Designing an antibody Fv against a Thermoprotei single-stranded DNA-binding protein

The target is a single-stranded DNA-binding protein from the Thermoprotei, a group of archaea. The site spans several strands, nearby loops and a short helical stretch, with charged side chains set around a hydrophobic patch.

Target sequence: MGKEVKIKDLKPGMDNITVKVRVLEASKPKVIQTRKGSRVISEALVGDETGRTRMTLWGRKAGSIKAGEVIRLKKAFVTAFRGVAQLNIGKQGEIVRLDDSEVVASNKIPENSPKAETSRRPYKRMPFKKFGGKGGRRE

Starting Fv: VH: QVQLQQSGAELARPGASVKLSCKATGYTFTKYAMQWVKQRPGQGMEWIGAIDTYDGDTRYTQKFKGKATLTADKSSSTAFMQLRSLASEDSAVYYCARGGQFVFGGTLYYWGQGTTLTVSS VL: QAVVTQESALTTSPGETVTLTCRSSTGAVTTSNYANWVQEKPDHLFTGLIGGTSNRRPGVPARFSGSLIGDKAALTITGAQTEDEAIYFCALNYNKIWVFGGGTKLTVL

Predicted structure:
């Protein structure tokens, strides 16, 4: 199991983390084109009592959540998007539904988002091939 | 405190163009899209379009393609809407509203005070 | 283009619970329509109350709640106040294009 992290403490380069969040918004799946071909993603806005941020759901995870749900993300990873640390959940990740009471109500979730610091990312292993574009996922 | 301050009332002749402004304060301008809405008496509310203030990408309802042009100036935190080829049906109150965070959906929480446009012959 | 339909007018009394509805011509309203509820008070004073179906803007009184009821979006005011007399607009998103309903005039007597 990865370490449980609050939204305010997200930093680009984190991987294998656990985050507990309320889903504020969730989009339908869409197809994007990458150098490796078509990929399916969806987007969400998620938060906890410390802040909110964007999340990208990759592949089979796309479209699997909806607004109002309270979830635990396991094996999530963090990238930069427009100066903000965003969450990602992909093939290796898990989404677990939780009781509504485990995260504060949406009106108690601050608007602030964790900044993507310009410092280096931690490395745990070699990046897969090379880093994707904005919002891309390696692995 | 989020505030959207719109430019003052406009009086225009048919065929002219007008450029309306919406200055944002109290938040990071490039983090939220800016939306534009038209209200005419008896006609309700019409969404015109939105601009992603980060990269300038725009989206319009079909009716307003070619009529409205949305732009944004990051340095002044100001969004603009130009309306061209004005006609009497363009007389309305026009609002800017702060859109969703990072994404084009979401919320219509904060509104400007409106700009009244009168097109008269 | 889709048509969004609201009650034209509703009357309630202080302390009562009233529900305003928002119907889509394209079918059931879902969370992917990001339903928003916006209040208009005299002199063109617009205030967003609810976004993303059920997310209340911080600072909006708890008596306002948003939900899906059947195939419609709904705004419920639990314990209406005299200052809630206003026009309430629903807006639904269709693939990044917003469509407003005609507005519901709420009278509180």
């Amino acid at each position: 199991m990865g370490k449980e992290v609050k939204i305010k403490d997200l930093k680009p380069g984190m991987d294998n983390i656990t985050v507990k969040v309320r889903v504020l918004e969730a989009s339908k799946p869409k197809v994007i084109q990458t150098r490796k071909g078509s990929r399916v993603i969806s987007e969400a806005l998620v938060g906890d009592e410390t802040g909110r941020t964007r999340m990208t759901l990759w592949g089979r995870k796309a479209g699997s959540i909806k607004a109002g749900e309270v979830i635990r993300l396991k094996k999530a990873f963090v990238t930069a998007f427009r100066g903000v640390a965003q969450l990602n959940i992909g093939k290796q990740g898990e989404i677990v539904r939780l009781d509504d009471s485990e995260v504060v109500a949406s009106n108690k979730i601050p608007e602030n988002s964790p900044k993507a610091e310009t410092s280096r990312r931690p490395y745990k292993r070699m990046p897969f091939k090379k880093f994707g574009g904005k919002g891309g996922r390696r692995e | 405190q989020v505030q959207l301050q719109q430019s003052g009332a406009e009086l225009a002749r048919p065929g002219a163009s007008v450029k309306l402004s919406c200055k944002a304060t109290g938040y990071t301008f490039t983090k939220y899209a800016m939306q534009w809405v038209k209200q005419r008496p008896g006609q309700g509310m019409e969404w015109i379009g939105a601009i992603d203030t980060y990269d300038g990408d725009t989206r319009y309802t079909q009716k307003f393609k070619g009529k409205a042009t949305l732009t944004a100036d990051k340095s002044s935190s100001t969004a603009f809407m130009q309306l061209r080829s004005l006609a009497s049906e363009d007389s309305a109150v026009y609002y800017c509203a702060r859109g969703g965070q990072f994404v084009f959906g979401g919320t219509l929480y904060y509104w400007g005070q409106g700009t009244t446009l009168t097109v008269s012959s | 283009q889709a048509v969004v339909t609201q009650e034209s007018a509703l009357t309630t009394s202080p302390g009562e619970t009233v529900t305003l509805t928002c119907r889509s011509s394209t079918g059931a309203v879902t969370t992917s329509n990001y339903a928003n509820w916006v209040q208009e008070k005299p002199d063109h004073l617009f205030t967003g109350l609810i976004g993303g179906t059920s997310n209340r803007r911080p600072g909006v009184p708890a008596r306002f709640s948003g939900s899906l009821i059947g195939d419609k979006a709904a705004l419920t005011i639990t314990g209406a106040q005299t200052e809630d007399e206003a026009i309430y607009f629903c807006a639904l998103n269709y693939n990044k294009i917003w469509v407003f309903g005609g507005g519901t005039k709420l009278t509180v007597l």

All structures and effects on binding here are computed, from a model's assessment of the interface, and none is measured. Binder residues are marked heavy or light, and numbering runs sequentially along each chain instead of following an antibody scheme. Each mutant is made from and compared with the parent sequence, the best design up to that point.

What does heavy Y54→I + light R56→Y do? Heavy Y54 in CDR-H2 lies against target R82, and light R56 in CDR-L2 rests on target N107. Predicted affinity falls sharply, and both substitutions are dropped. The mutant has no reliably modelled binding position. Losing a ring that can lie flat against arginine may matter, but the two effects cannot be separated.

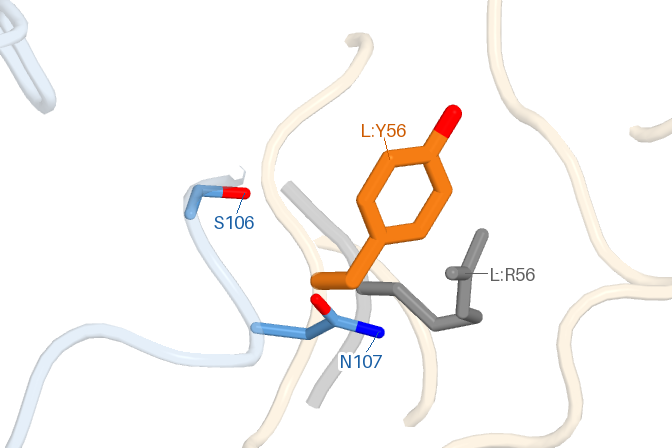
Light R56→Y near target S106 and N107, with the old side chain gray, the new one orange and target residues blue. Here and below, any dashes link polar atoms that lie close in one sampled model; the discussion ignores those that don't recur across predictions.

How does heavy D52→E fare? This CDR-H2 aspartate forms a salt bridge with target R82. The predicted effect is strongly negative, so the parent sequence stands. The model cannot place the mutant with confidence. Glutamate keeps the charge and adds a methylene group, which suggests that reach and geometry matter here.

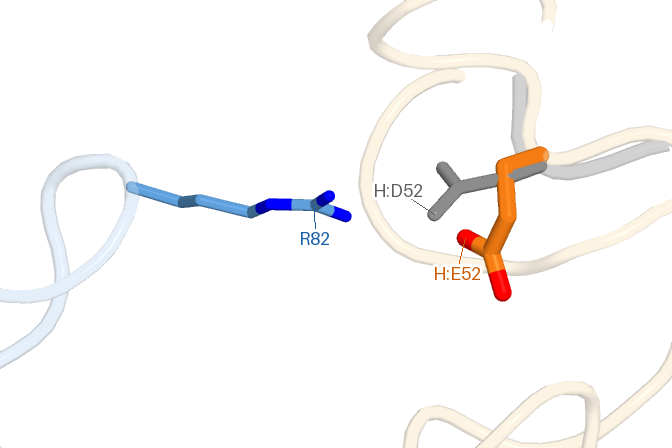
Heavy D52→E beside target R82, overlaid on the parent's pose.

What follows from heavy Y54→D, which replaces the ring against target R82 with an acid? It is predicted to destabilize the complex greatly and is discarded. No dependable structure emerges. Heavy D52 and D55 already pair with that arginine, so another negative charge probably offers less than the tyrosine's broad surface.

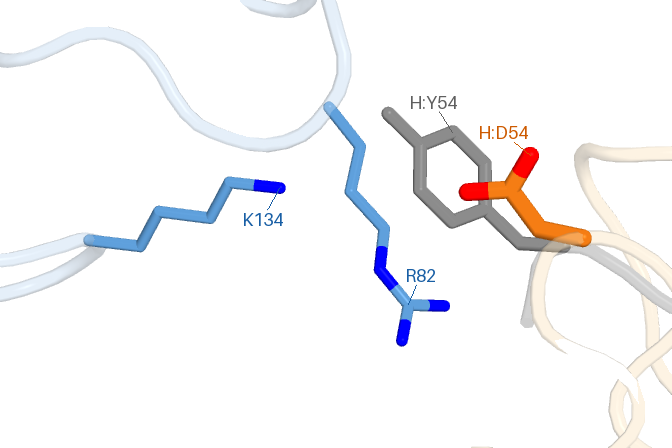
Heavy Y54→D with target R82 and K134, overlaid on the parent's pose.

What happens with heavy F102→P + heavy G105→T, both in CDR-H3? Heavy F102 sits against target L45, R54 and V84, while heavy G105 grazes target E25. The pair is predicted to be very harmful and is not kept. Its binding position is uncertain. Proline removes the aromatic ring and both substitutions restrict the backbone, so lost packing and a distorted loop are both plausible.

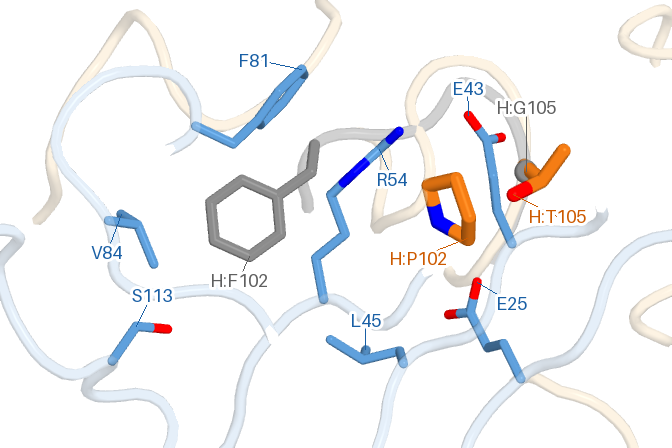
Heavy F102→P + heavy G105→T near target E25, L45, R54 and V84, overlaid on the parent's pose.

And heavy F104→N + light G52→M? Heavy F104 in CDR-H3 just reaches target E43, and light G52 in CDR-L2 has no consistent contact with the target. Predicted affinity falls a long way, leaving the parent sequence in place. There is no trustworthy pose, and the sparse original contacts do not explain the loss. Either residue may help shape the binding loops.

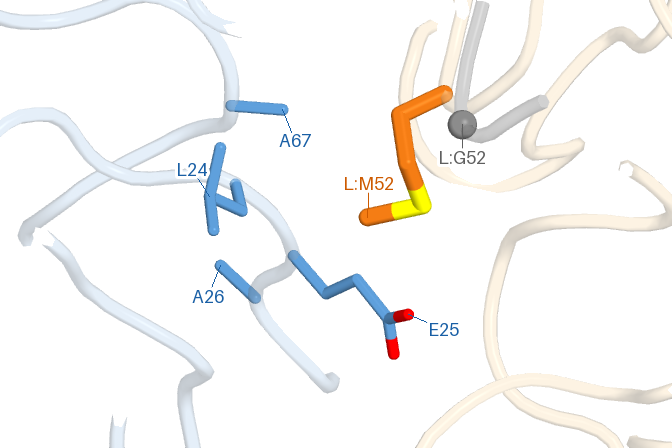
Light G52→M with target L24, E25, A26 and A67.

What is the effect of heavy Y32→H? This CDR-H1 tyrosine hydrogen-bonds to target E111. The substitution is predicted to be harmless but offers no gain, so tyrosine stays. Histidine only brushes target E111, while light P58 comes to rest on target N107. The hydrogen bond may be dispensable, or the new contact may offset its loss.

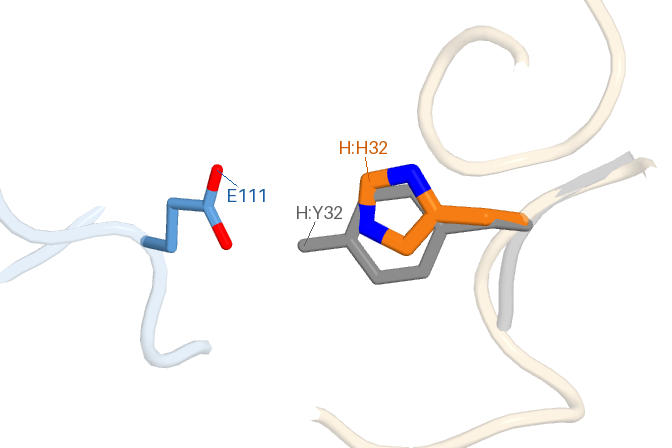
Heavy Y32→H beside target E111.

What about light S32→F, at a CDR-L1 serine that touches target K28? Predicted affinity rises, and this mutant becomes the parent sequence. The phenylalanine spreads across target A26, S27 and K28, although heavy Q101 loses its hydrogen bond to the backbone of target E111. More nonpolar surface against this stretch is a likely source of the gain.

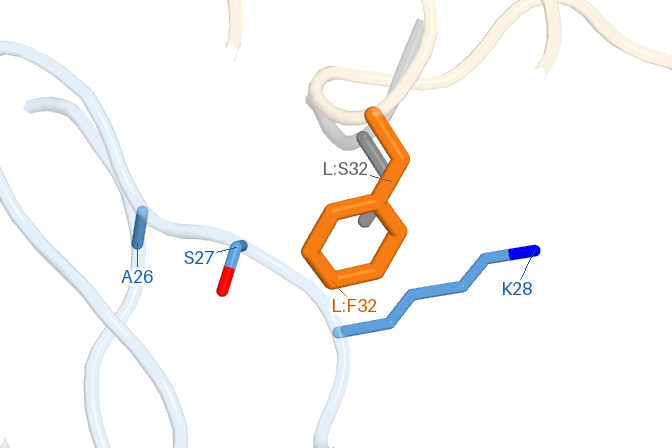
Light S32→F with target A26, S27 and K28.

How does the complex respond to heavy F102→H? In the current parent, the phenylalanine contacts target L45, T53, R54 and F81. The predicted effect is negative and large, so it is retained. The mutant cannot be placed reliably. Histidine is aromatic but smaller and more polar, suggesting that this patch needs a hydrophobic ring.

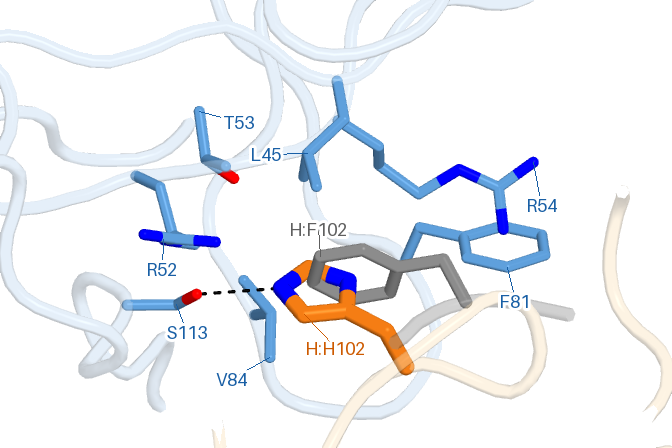
Heavy F102→H among target L45, T53, R54, F81 and V84.

What comes of heavy R98→N + heavy F104→Y? In CDR-H3, heavy R98 makes a salt bridge with target E111, and heavy F104 now lies on target E43, A44 and L45. Together the substitutions are predicted to destabilize the complex severely, and neither is carried forward. No clear binding position results. Asparagine gives up the charge pairing, and the added hydroxyl may fit poorly, but their shares are unknown.

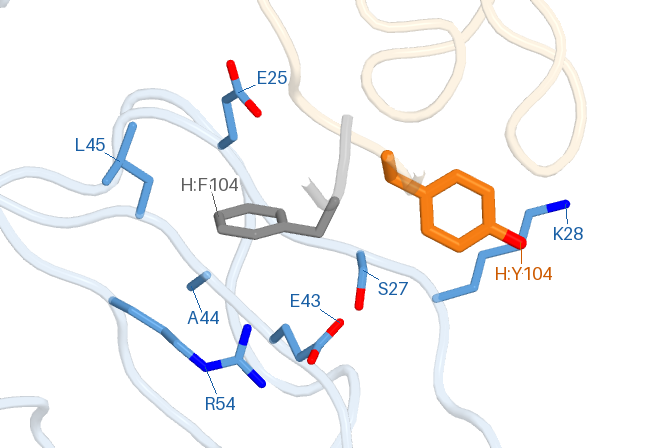
Heavy F104→Y near target E43, A44 and L45, overlaid on the parent's pose.

What does heavy F102→Q do where the ring meets target L45, T53, R54 and F81? Predicted affinity falls steeply, and the mutant is set aside. Its contacts cannot be read with confidence. As with histidine, a polar side chain seems a poor replacement for phenylalanine on this surface.

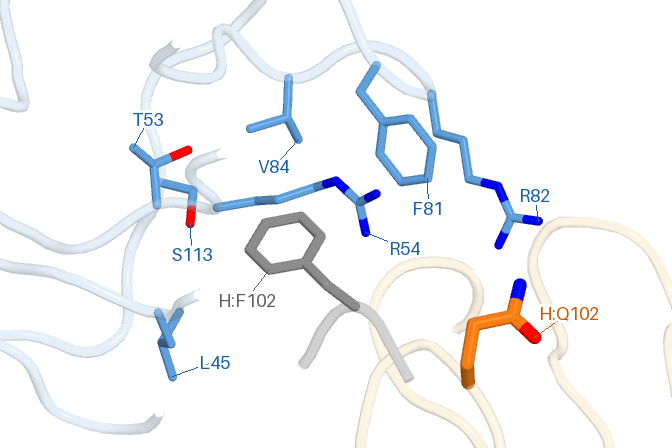
Heavy F102→Q among target L45, T53, R54 and F81, overlaid on the parent's pose.

How does heavy R98→N + heavy G105→H turn out? The arginine pairs with target E111, and the glycine sits at the edge of target E25. This combination is predicted to be highly harmful and is rejected. The model finds no convincing arrangement. Both mutants lacking heavy R98 do badly, as do both lacking heavy G105, so the salt bridge and the glycine's compactness may each matter, though neither is tested alone.

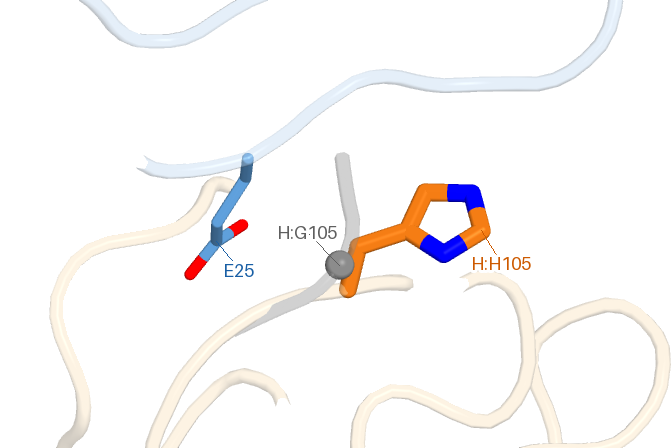
Heavy G105→H beside target E25, overlaid on the parent's pose.

What happens with heavy G106→L + light T31→N? The backbone of heavy G106 in CDR-H3 hydrogen-bonds to target E25, and light T31 in CDR-L1 rests on target A67. The predicted effect is heavily negative, and the parent sequence is unchanged. Leucine only skims target E25, and asparagine hardly reaches target K66. Light Y34 also loses its packing against target E25, while light V60 gains a backbone hydrogen bond to target N107. Disruption around target E25 is a reasonable explanation, but losing the threonine could contribute.

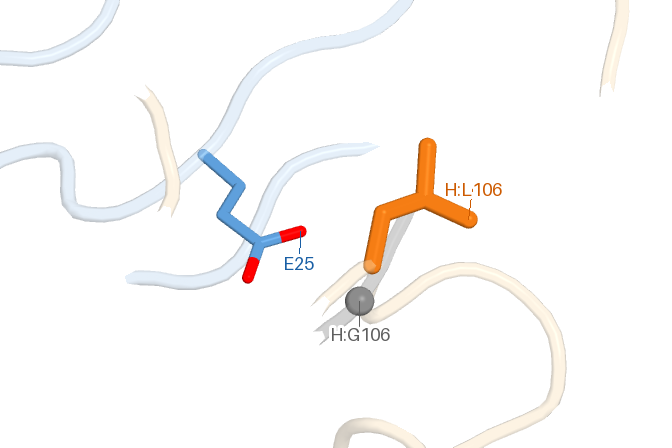
Heavy G106→L beside target E25.

What results from heavy Q101→F + heavy T107→S in CDR-H3? The glutamine hydrogen-bonds to target S113, and the threonine has a glancing contact with target E25. The pair is predicted to stabilize the complex, and both substitutions join the parent sequence. Heavy F101 lies against target L45, T53 and S113, while heavy S107 remains marginal to target E25. Heavy F102 trades target L45 for R82, and heavy K31 gains a hydrogen bond to target S113. A second ring may cover the patch more fully, but the serine could also act through loop shape.

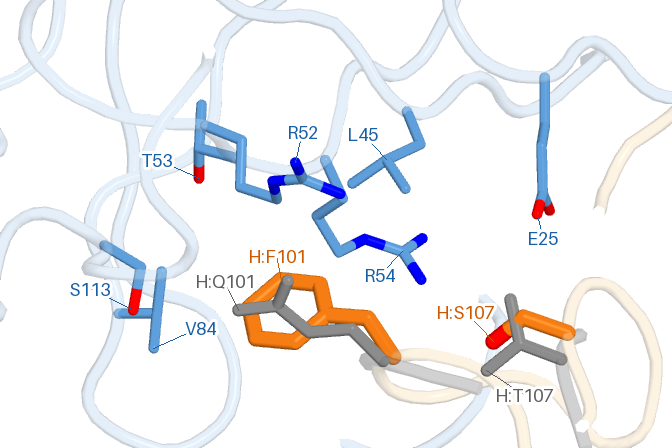
Heavy Q101→F + heavy T107→S with target E25, L45, T53 and S113.

What about heavy K31→L + heavy F101→Q? The CDR-H1 lysine touches target V84 and hydrogen-bonds to S113, and the phenylalanine covers target L45, T53 and S113. Predicted affinity holds about level, so the parent sequence stays. Leucine keeps the contact with target V84. Glutamine lies against target L45 and R52 and hydrogen-bonds to S113 and the E111 backbone, while heavy F102 moves from target R82 back to L45, T53 and R54. Polar contacts may thus stand in for the ring, or the leucine may compensate, so the preceding gain cannot be assigned to heavy F101 alone.

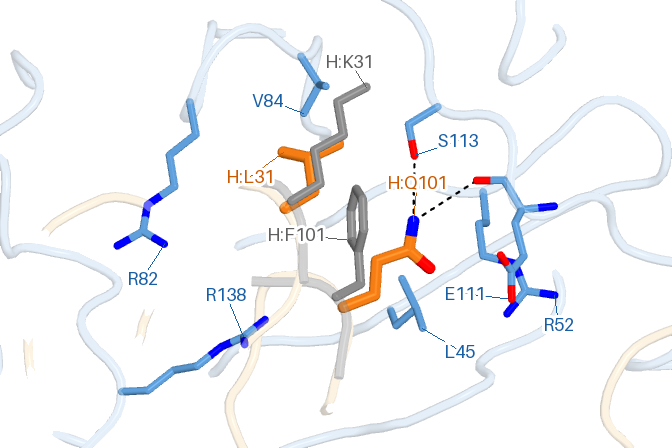
Heavy K31→L + heavy F101→Q with target L45, R52, V84, E111 and S113.

How does heavy Y32→L fare, now that the tyrosine only grazes target E111? It is predicted to be harmful and is not adopted. Leucine makes no lasting target contact, heavy K31 loses its hydrogen bond to target S113, and heavy F102 shifts from target F81 and R82 to E25, A44 and E43. Since histidine is tolerated in an earlier parent, a flat ring here may help position the neighboring loops.

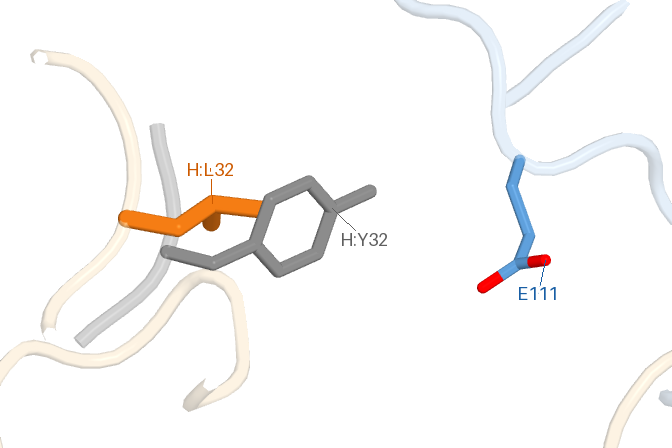
Heavy Y32→L beside target E111.

What does light F32→T do at the contact with target S27 and K28? The predicted effect is neutral, and phenylalanine remains in the parent sequence. Threonine touches only target K28, as the original serine does, so the contacts do not explain why it keeps pace. Perhaps its methyl group supplies enough nonpolar surface.

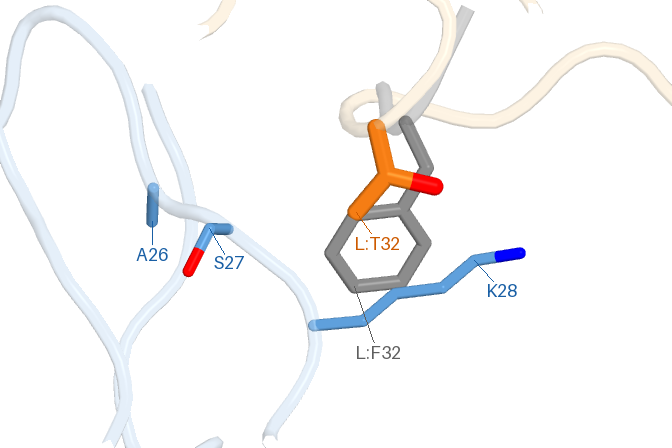
Light F32→T with target A26, S27 and K28.

And light F32→L + light R57→N? The phenylalanine rests on target S27 and K28, and the CDR-L2 arginine lightly brushes target N107. Predicted affinity falls markedly, and the pair is dropped. Leucine keeps only target K28, and asparagine has no stable target contact. Light Y34 and N55 lose their packing on target E25 and L24, respectively, and heavy F101 exchanges target S113 for R54. Heavy Y32 regains its hydrogen bond to target E111, but heavy R98 nears the like-charged target R52. Tolerance of threonine at light 32 casts suspicion on light R57→N, without isolating it.

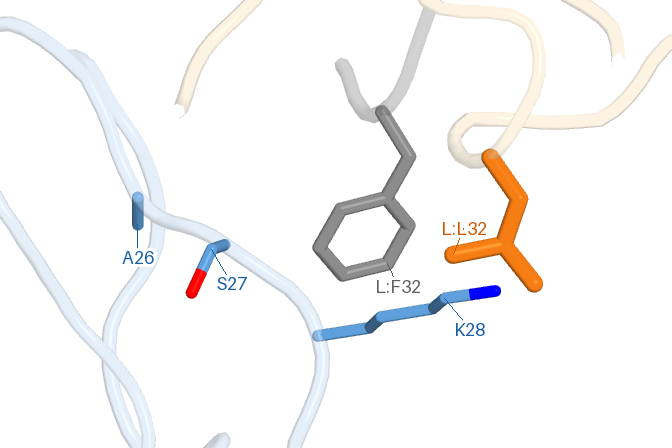
Light F32→L with target A26, S27 and K28.

The best design carries light S32→F + heavy Q101→F + heavy T107→S. Its predicted binding is far better than that of the starting Fv, and its interface is modelled with confidence.

Final Fv: VH: QVQLQQSGAELARPGASVKLSCKATGYTFTKYAMQWVKQRPGQGMEWIGAIDTYDGDTRYTQKFKGKATLTADKSSSTAFMQLRSLASEDSAVYYCARGGFFVFGGSLYYWGQGTTLTVSS VL: QAVVTQESALTTSPGETVTLTCRSSTGAVTTFNYANWVQEKPDHLFTGLIGGTSNRRPGVPARFSGSLIGDKAALTITGAQTEDEAIYFCALNYNKIWVFGGGTKLTVL

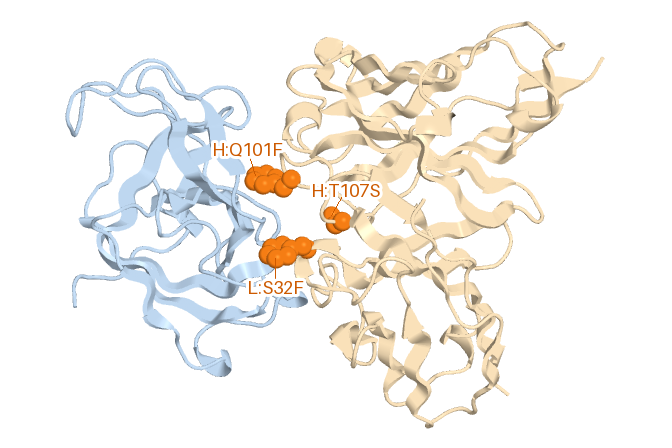
The whole final complex, with the target pale blue, the binder pale orange and side chains that differ from the start as orange spheres.

The predictions favor a binder that combines hydrophobic packing with well-placed charges. Heavy 102 needs its phenylalanine, which ends up against target F81, R82 and V84, and heavy F101 covers L45 and T53 on the target, although glutamine serves there alongside heavy L31. Target R82 is best met by aspartate at heavy 52 and tyrosine at heavy 54, supported by heavy D55. Target E111 pairs with heavy R98, which appears worth preserving.

On the light chain, the predictions favor phenylalanine or threonine at position 32, against target K28. Light Y34 and N55 hydrogen-bond to the target backbone at A26 and L24, and light R56 holds target S106 and N107, though none is tested alone. The predictions argue against polar residues at heavy 102, a longer acid at heavy 52, aspartate at heavy 54 and leucine at heavy 32. More tentatively, since the evidence comes from paired substitutions, they favor keeping heavy F104, G105 and G106 and light T31, G52 and R57.